Client: What is the target?

Consultant: A proteinase inhibitor I42 chagasin domain-containing protein from an unclassified Methanothrix, possibly just one domain of it.

Client: The target sequence is: MSEIVVTGRDGGKTFEVLPNDVIVFRLKENPTTGYGWEVEAVKGSGIDLMESNYIEAAGMAVGSGGTRIMRFLARSLGDQEIRLKLRRPWEPPDKVLERLDVMIRVR

The starting antibody Fv is: VH: QVQLVQSGAEVKKPGSSVKVSCKASGGIFGNFDISWVRQAPGQGLEWMGGILLFFDSTNYAQKFQGRVTITADESTSTAYMELSSLRSEDTAVYYCARERANKEFLFFDYWGRGTLVTVSS VL: DIQMTQSPSTLSASVGDRVTITCRASEGIENFLAWYQQKPGKAPKLLIYKASSLFSGVPSRFSGSRSGTEFTLTISSLQPDDFATYYCQQEYSILYTFGGGTKVEIK

A model of the two together, with the target as the first chain:
């Protein structure tokens, strides 16, 4: 059992993992901008979202931002895709600032 | 109070590039979008593109895709717009504007005074 | 891109007149529309946001309304300070667009 770290620079990449590995997304987020990372889709049935937490950066100013931590559990063999989008929840669904799509190959 | 201070007027030759700066003061620079809007003499407003500074994320109007580059330097609280392959029809006043958003609305609440760029032989 | 068609392009009016300016979106934009006023040699100034909400410090003689994809800016009693060019701007798409403008001139 291991953790695989994915960042915003990893869009379009394929990660090979074993069953019971955890895929950890570490993504820049700042609540004062109104933008937040959302799961758009998980393609395949072999990956579960376990948690999504925001951790504020150690900083001096209110609104300095932080990191969105999302943890996905690889349960079963196969090819999976995780699609994330960065948007404001009150704006139209397709008004998206960034997308992050990665392929997960559970072997 | 937020202020947007732009660089001074420029005269450029066709085929060259121009880089206009927009320095923000009086607020948290990286928490807001900065947009660039131009206005040719006697013409309307034309959105060129923008950057969300915290994410370093840019979007460009289709018309300017490939010719415009928008960047920012958080350490100096300054956004930049560079327009390449200049032509006479690029003669315009170039504004920077801050996008403000909350859960219910979005708008450009602060504008720079504008930078005149003149493209002539 | 979402096109914003603004009419009329030029309007002549006298102090005290009721002035109506129209902006039509090429597709549905809900209430994601703003109105700006611009005087010669100056940057635009926000008047109305969210189709009908008056920005702070803007005189109450300005109002905005929406019917489907048609938006209206109304000046109930034109004042000397109101001779300017007015622009609508959609903010439904991340690719913003402005209307062509309406110049309000003294009759």
């Amino acid at each position: 059992m291991s953790e695989i770290v994915v960042t915003g620079r990893d869009g379009g990449k394929t990660f090979e993992v074993l069953p019971n590995d955890v895929i950890v997304f570490r993504l820049k987020e700042n609540p004062t901008t109104g933008y937040g990372w959302e799961v758009e889709a998980v393609k395949g049935s072999g990956i579960d979202l376990m948690e999504s937490n925001y951790i504020e950066a150690a900083g001096m100013a209110v609104g300095s931002g932080g990191t969105r931590i999302m943890r996905f559990l690889a349960r079963s063999l196969g090819d999976q895709e995780i699609r994330l989008k960065l948007r404001r929840p009150w704006e139209p669904p397709d008004k998206v600032l960034e997308r992050l799509d990665v392929m997960i190959r559970v072997r | 109070q937020v202020q947007l201070v732009q660089s001074g007027a420029e005269v450029k030759k066709p085929g060259s590039s121009v880089k206009v700066s927009c320095k923000a003061s009086g607020g948290i620079f990286g928490n807001f979008d900065i947009s660039w809007v131009r206005q040719a003499p006697g013409q309307g407003l034309e959105w060129m593109g923008g950057i969300l500074l915290f994410f370093d994320s840019t979007n460009y109007a289709q018309k300017f895709q490939g010719r415009v580059t928008i960047t920012a330097d958080e350490s100096t609280s300054t956004a930049y717009m560079e327009l390449s392959s200049l032509r006479s029809e690029d003669t315009a006043v170039y504004y920077c504007a801050r996008e403000r958003a909350n859960k219910e609305f979005l708008f450009f609440d602060y504008w720079g005074r504008g930078t005149l760029v003149t493209v002539s032989s | 891109d979402i096109q914003m068609t603004q009419s009329p392009s030029t309007l002549s009016a006298s102090v005290g007149d009721r002035v109506t300016i129209t902006c039509r979106a090429s597709e549905g934009i809900e209430n994601f529309l703003a109105w700006y006023q611009q005087k010669p040699g100056k940057a635009p100034k926000l008047l109305i946001y969210k189709a009908s909400s008056l920005f702070s410090g803007v005189p109450s003689r300005f109002s905005g309304s929406r019917s489907g994809t048609e938006f209206t800016l109304t000046i109930s009693s034109l004042q000397p300070d109101d001779f300017a060019t007015y622009y609508c701007q959609q903010e439904y798409s991340i690719l913003y667009t402005f209307g062509g403008g309406t110049k309000v001139e003294i009759k």

Where is the site?

Consultant: Around target K28 to W37, V62 to G65 and L86 to E98. Numbering is sequential along each chain, and antibody residues are marked heavy or light. All structures and outcomes here are computed, with nothing measured.

Client: The first step is heavy E104->G, where the glutamate grazes target W90. Does binding survive intact?

Consultant: No, it is predicted to weaken, with no reliable pose. So faint a contact hardly explains that; glycine may loosen the loop.

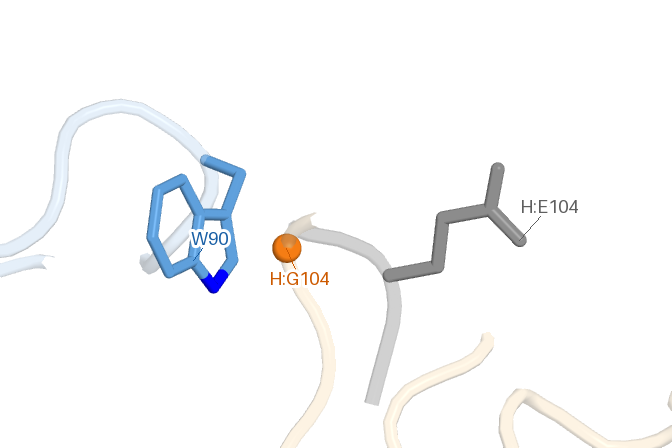
Heavy E104->G near target W90, with the old side chain gray, the new orange and target residues blue. Each close-up shows one of several predicted models, with close polar atoms joined by dashes; the text follows the consensus of the predictions, so the two can differ.

Client: Heavy F55->A comes with light Y92->H. The phenylalanine rests against target K28, E29, Y35, L86 and L97, the tyrosine against P92. Is this the better binder?

Consultant: No, predicted worse, with uncertain placement. Lost hydrophobic contact is plausible, but neither change is isolated.

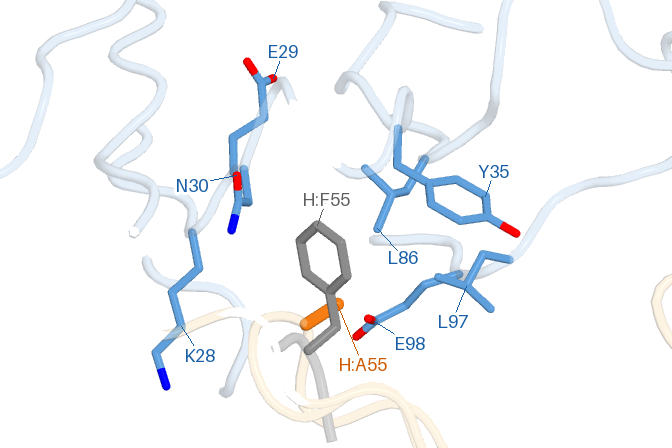
Heavy F55->A with target K28, E29, Y35, L86 and L97.

Client: Heavy F54 lies against target K28, E29, N30 and G65, with a backbone hydrogen bond to K28. What's the verdict on heavy F54->E?

Consultant: Unfavorable: weaker predicted binding and no dependable pose. A carboxylate probably cannot replace the ring's flat surface, especially beside target E29.

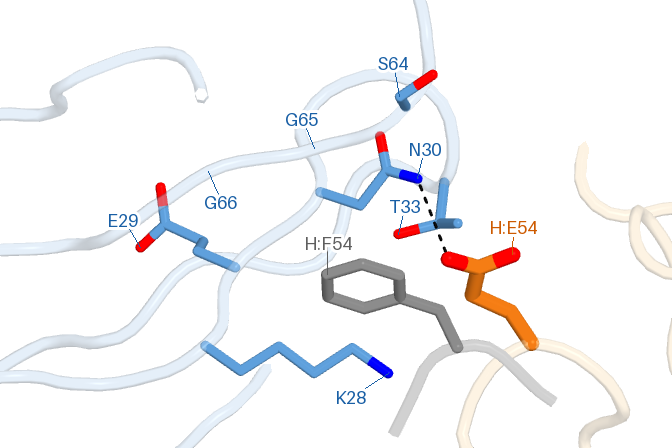
Heavy F54->E with target K28, E29, N30 and G65.

Client: Is heavy F54->L, at those same contacts, likely to make it stickier?

Consultant: No, likely less sticky, and the pose is unresolved. Hydrophobicity alone seems insufficient.

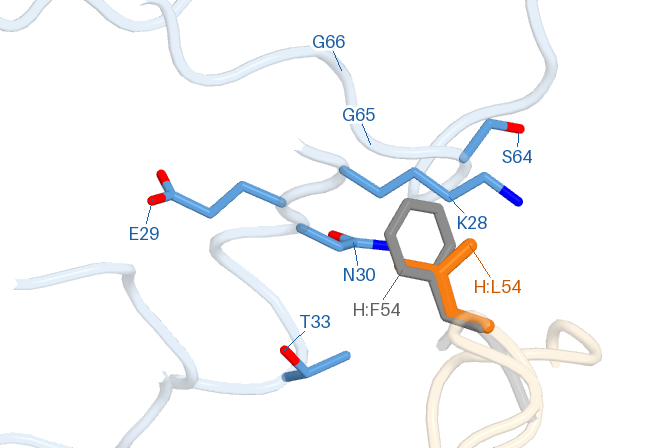
Heavy F54->L with target K28, E29, N30 and G65.

Client: Assume heavy F54->W at that spot, plus heavy K103->I, where the lysine leans on target W90. Does binding drop?

Consultant: Yes, it is predicted to drop, with no trustworthy pose. Tryptophan may be too bulky, though losing the lysine could also be responsible.

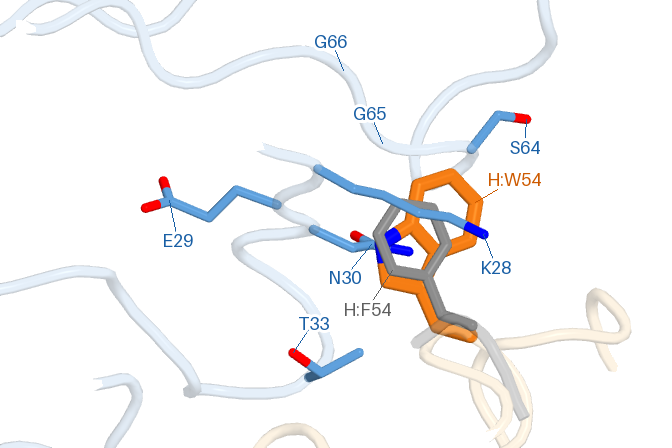
Heavy F54->W with target K28, E29, N30 and G65.

Client: Heavy L106 brushes target R88, E91 and K95, and light Y96 brushes K95. Which binds tighter, heavy L106->I with light Y96->H, or the parent sequence?

Consultant: The parent sequence, by prediction. The variant has no settled placement, which such faint contacts leave unexplained.

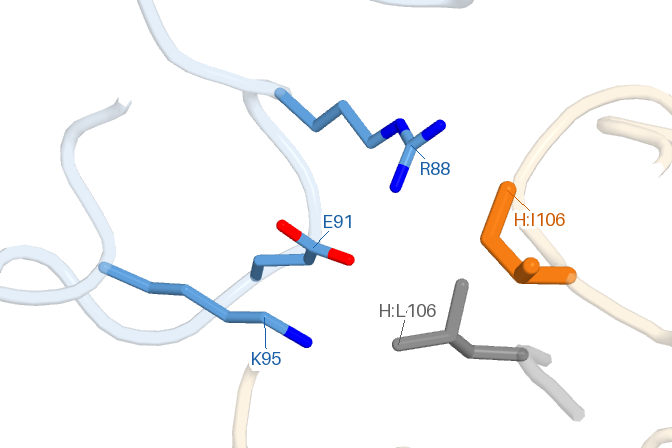
Heavy L106->I with target R88, E91 and K95.

Client: Heavy R100 has no lasting target contact. Does binding survive heavy R100->G?

Consultant: Yes, and it is predicted to improve, so this becomes the parent sequence. Glycine only skims target R88, but heavy I28 now meets target G63 and heavy L106 settles against target E91. Removing a bulky positive side chain may let the loops seat better.

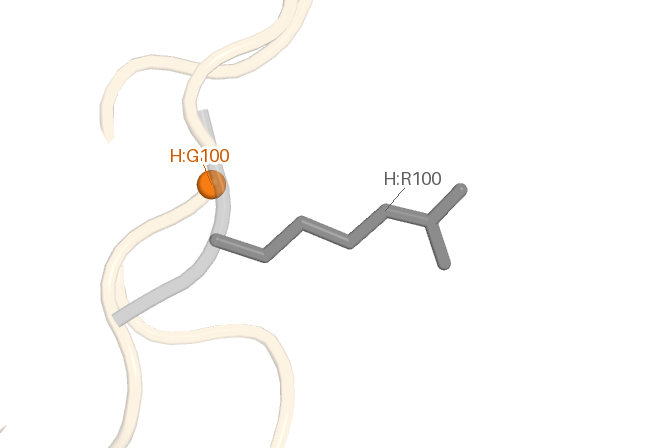
Heavy R100->G, with no target residue near enough to draw.

Client: Light F32 sits against target E91 and P92. Is light F32->Y the better binder?

Consultant: No, predicted worse. Tyrosine keeps P92 and hydrogen-bonds to the target W90 backbone, but leaves E91. The bond perhaps fails to repay stripping water from the hydroxyl.

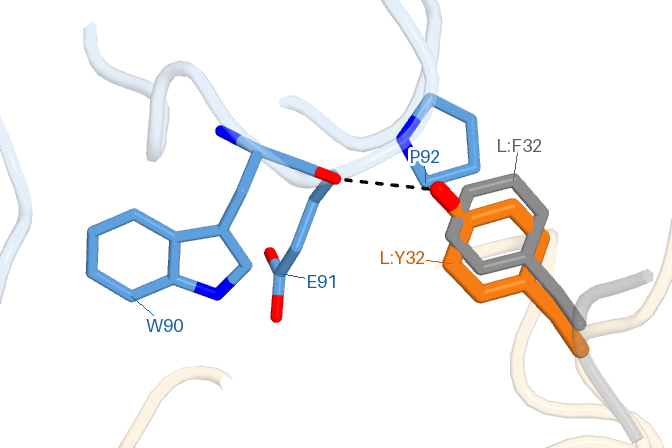
Light F32->Y with target W90, E91 and P92.

Client: What's the verdict on heavy F54->N with heavy L106->F? The phenylalanine covers target K28 to N30 and G65; the leucine touches W90 and E91.

Consultant: Unfavorable: weaker predicted binding, in a different pose. Heavy N54 meets target L97 and hydrogen-bonds to E98, while heavy F106 lands on target R26 and K28. Losing the anchoring ring may allow the shift, but either change could contribute.

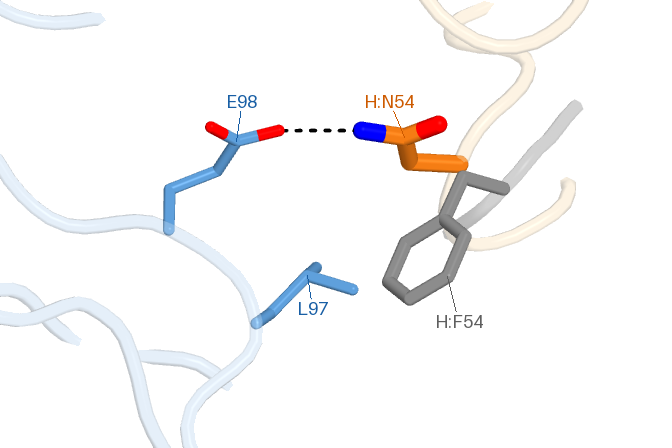
Heavy F54->N with target L97 and E98, the old binder overlaid on the new pose.

Client: Heavy F55 now nestles among target E29, T33, Y35, L86 and L97. Is heavy F55->L likely stickier?

Consultant: No, likely far less sticky, with no credible pose. Leucine presumably cannot fill this patch as the ring does.

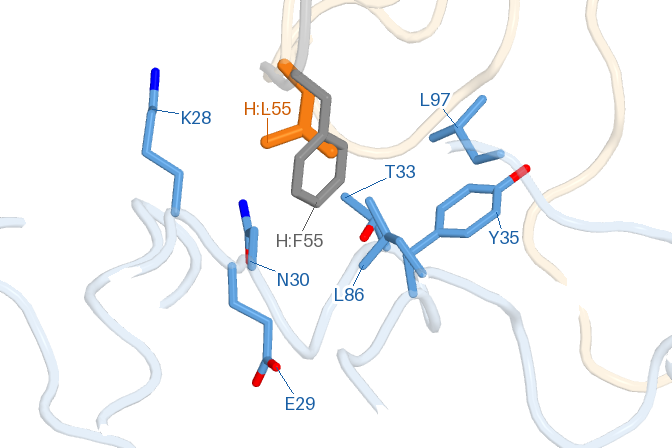
Heavy F55->L with target E29, T33, Y35, L86 and L97.

Client: Assume heavy N102->Y, where the asparagine just reaches target W90. Does binding drop?

Consultant: Yes, it is predicted to drop sharply, and placement becomes uncertain. The old contact explains little; asparagine may support the loop's shape.

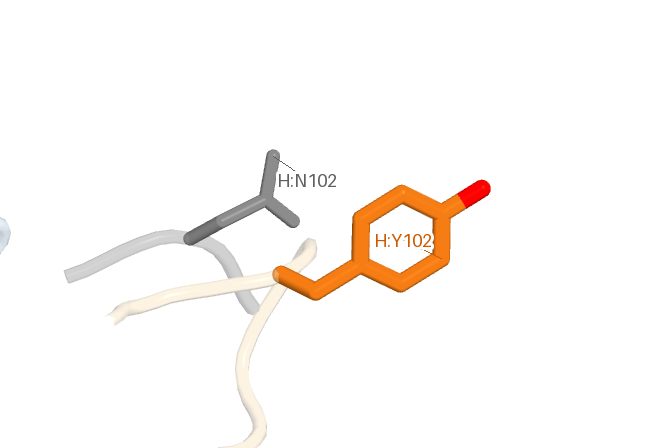
Heavy N102->Y overlaid on the parent sequence's pose, with no target residue near enough to draw.

Client: Compare heavy F55->N, at the target Y35, L86 and L97 patch, with the parent sequence. Which binds tighter?

Consultant: The parent sequence is predicted to, by far. The variant finds no convincing pose, consistent with this patch needing a large nonpolar ring.

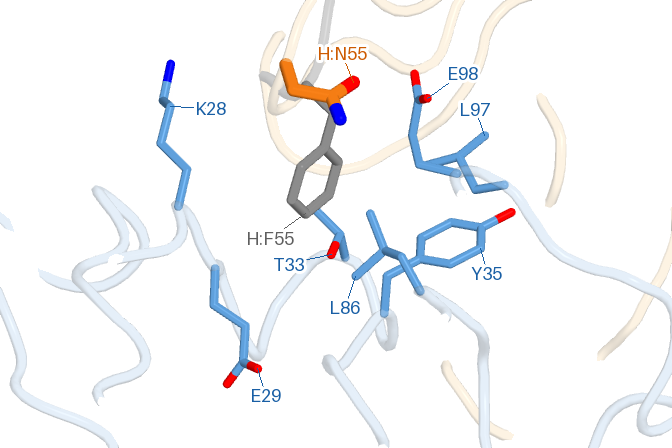
Heavy F55->N overlaid on the parent sequence's pose, with target Y35, L86 and L97.

Client: Does binding survive heavy N102->T, replacing that asparagine at the edge of target W90?

Consultant: No, it is predicted to weaken. Threonine holds no lasting contact. With both large and small replacements losing, backbone shape seems likelier than bulk alone.

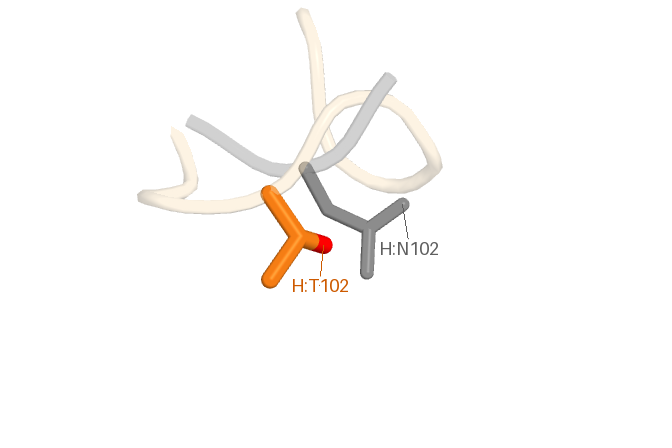
Heavy N102->T, with no target residue near enough to draw.

Client: Heavy D33 hydrogen-bonds to target Y35 and forms a salt bridge with R88. Is heavy D33->I the better binder?

Consultant: Yes, predicted far better, and it becomes the parent sequence. Isoleucine presses against target Y35. Burying aspartate probably costs more than its polar bonds return, whereas a nonpolar side chain suits the aromatic ring.

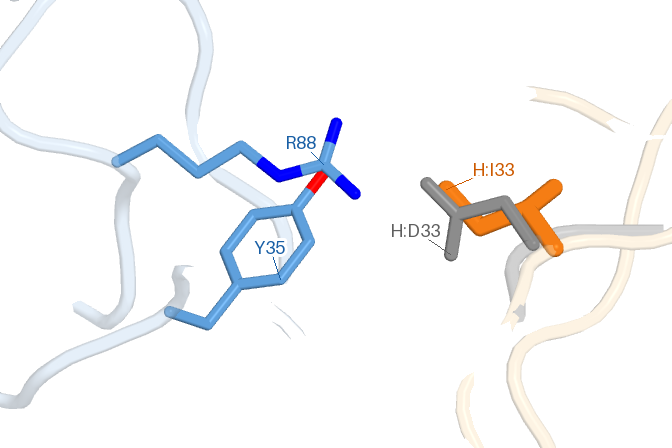
Heavy D33->I with target Y35 and R88.

Client: What's the verdict on heavy A101->S with heavy L106->Y? The alanine touches target T33; the leucine now has no persistent contact.

Consultant: Indifferent: predicted binding is about level, so the parent sequence stays. Serine leaves T33, tyrosine meets target R88 and W90, and heavy E104 gains a backbone hydrogen bond to W90. Heavy N31, heavy K103 and light I94 lose target T33, W90 and L97 respectively, so gains and losses may cancel.

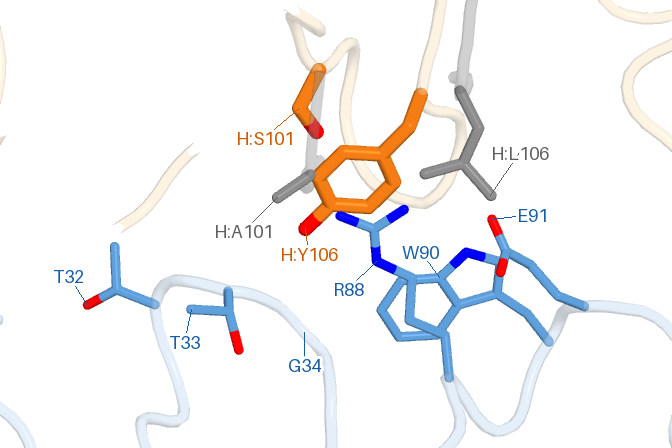
Heavy L106->Y and heavy A101->S with target T33, R88 and W90.

Client: Heavy L52 contacts target T33, Y35 and L97, while light F55 has no regular contact. Is heavy L52->V with light F55->Y likely stickier?

Consultant: Yes, likely stickier, and both are kept. Valine retains Y35 and L97 but releases T33, as do heavy N31 and heavy F55. Light Y55 stays clear of the target. The smaller valine may ease crowding, though neither change can take sole credit.

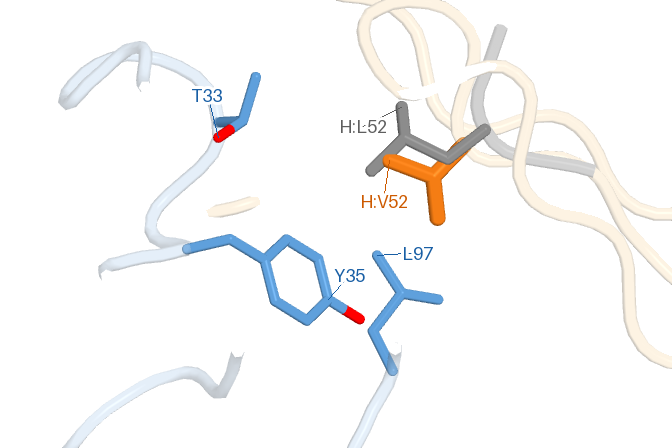
Heavy L52->V with target T33, Y35 and L97.

Client: Which design is best overall?

Consultant: The one carrying heavy R100->G, heavy D33->I, heavy L52->V and light F55->Y. It is predicted to bind far better than the start, with a confidently modelled interface.

Its sequence is: VH: QVQLVQSGAEVKKPGSSVKVSCKASGGIFGNFIISWVRQAPGQGLEWMGGIVLFFDSTNYAQKFQGRVTITADESTSTAYMELSSLRSEDTAVYYCAREGANKEFLFFDYWGRGTLVTVSS VL: DIQMTQSPSTLSASVGDRVTITCRASEGIENFLAWYQQKPGKAPKLLIYKASSLYSGVPSRFSGSRSGTEFTLTISSLQPDDFATYYCQQEYSILYTFGGGTKVEIK

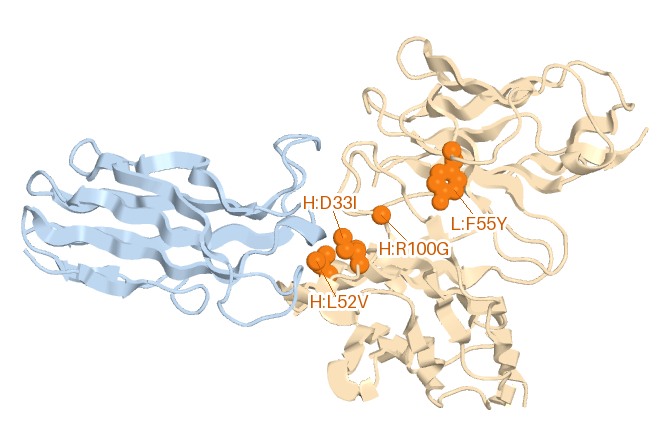
The final complex, target pale blue and binder pale orange, with side chains that differ from the start as orange spheres.

Client: What does this target want?

Consultant: The predictions favor phenylalanine at heavy 54, against target K28 to N30 and G65, and at heavy 55, against Y35, L86 and L97. Beside target Y35 they favor branched nonpolar residues: isoleucine at heavy 33 and, less certainly, valine at heavy 52. They prefer glycine to arginine at heavy 100.

Around that core, heavy E99 pairs with target R88, heavy S57 hydrogen-bonds to target E98, and heavy K103 and F105 meet target W90. Light F32 and Y92 cover target P92, while light E91, I94 and Y96 engage target K95.

The predictions discourage shrinking either heavy-chain anchor ring or making it polar, adding a hydroxyl at light 32, and the replacements tried at heavy N102 and E104, however slight their contacts look.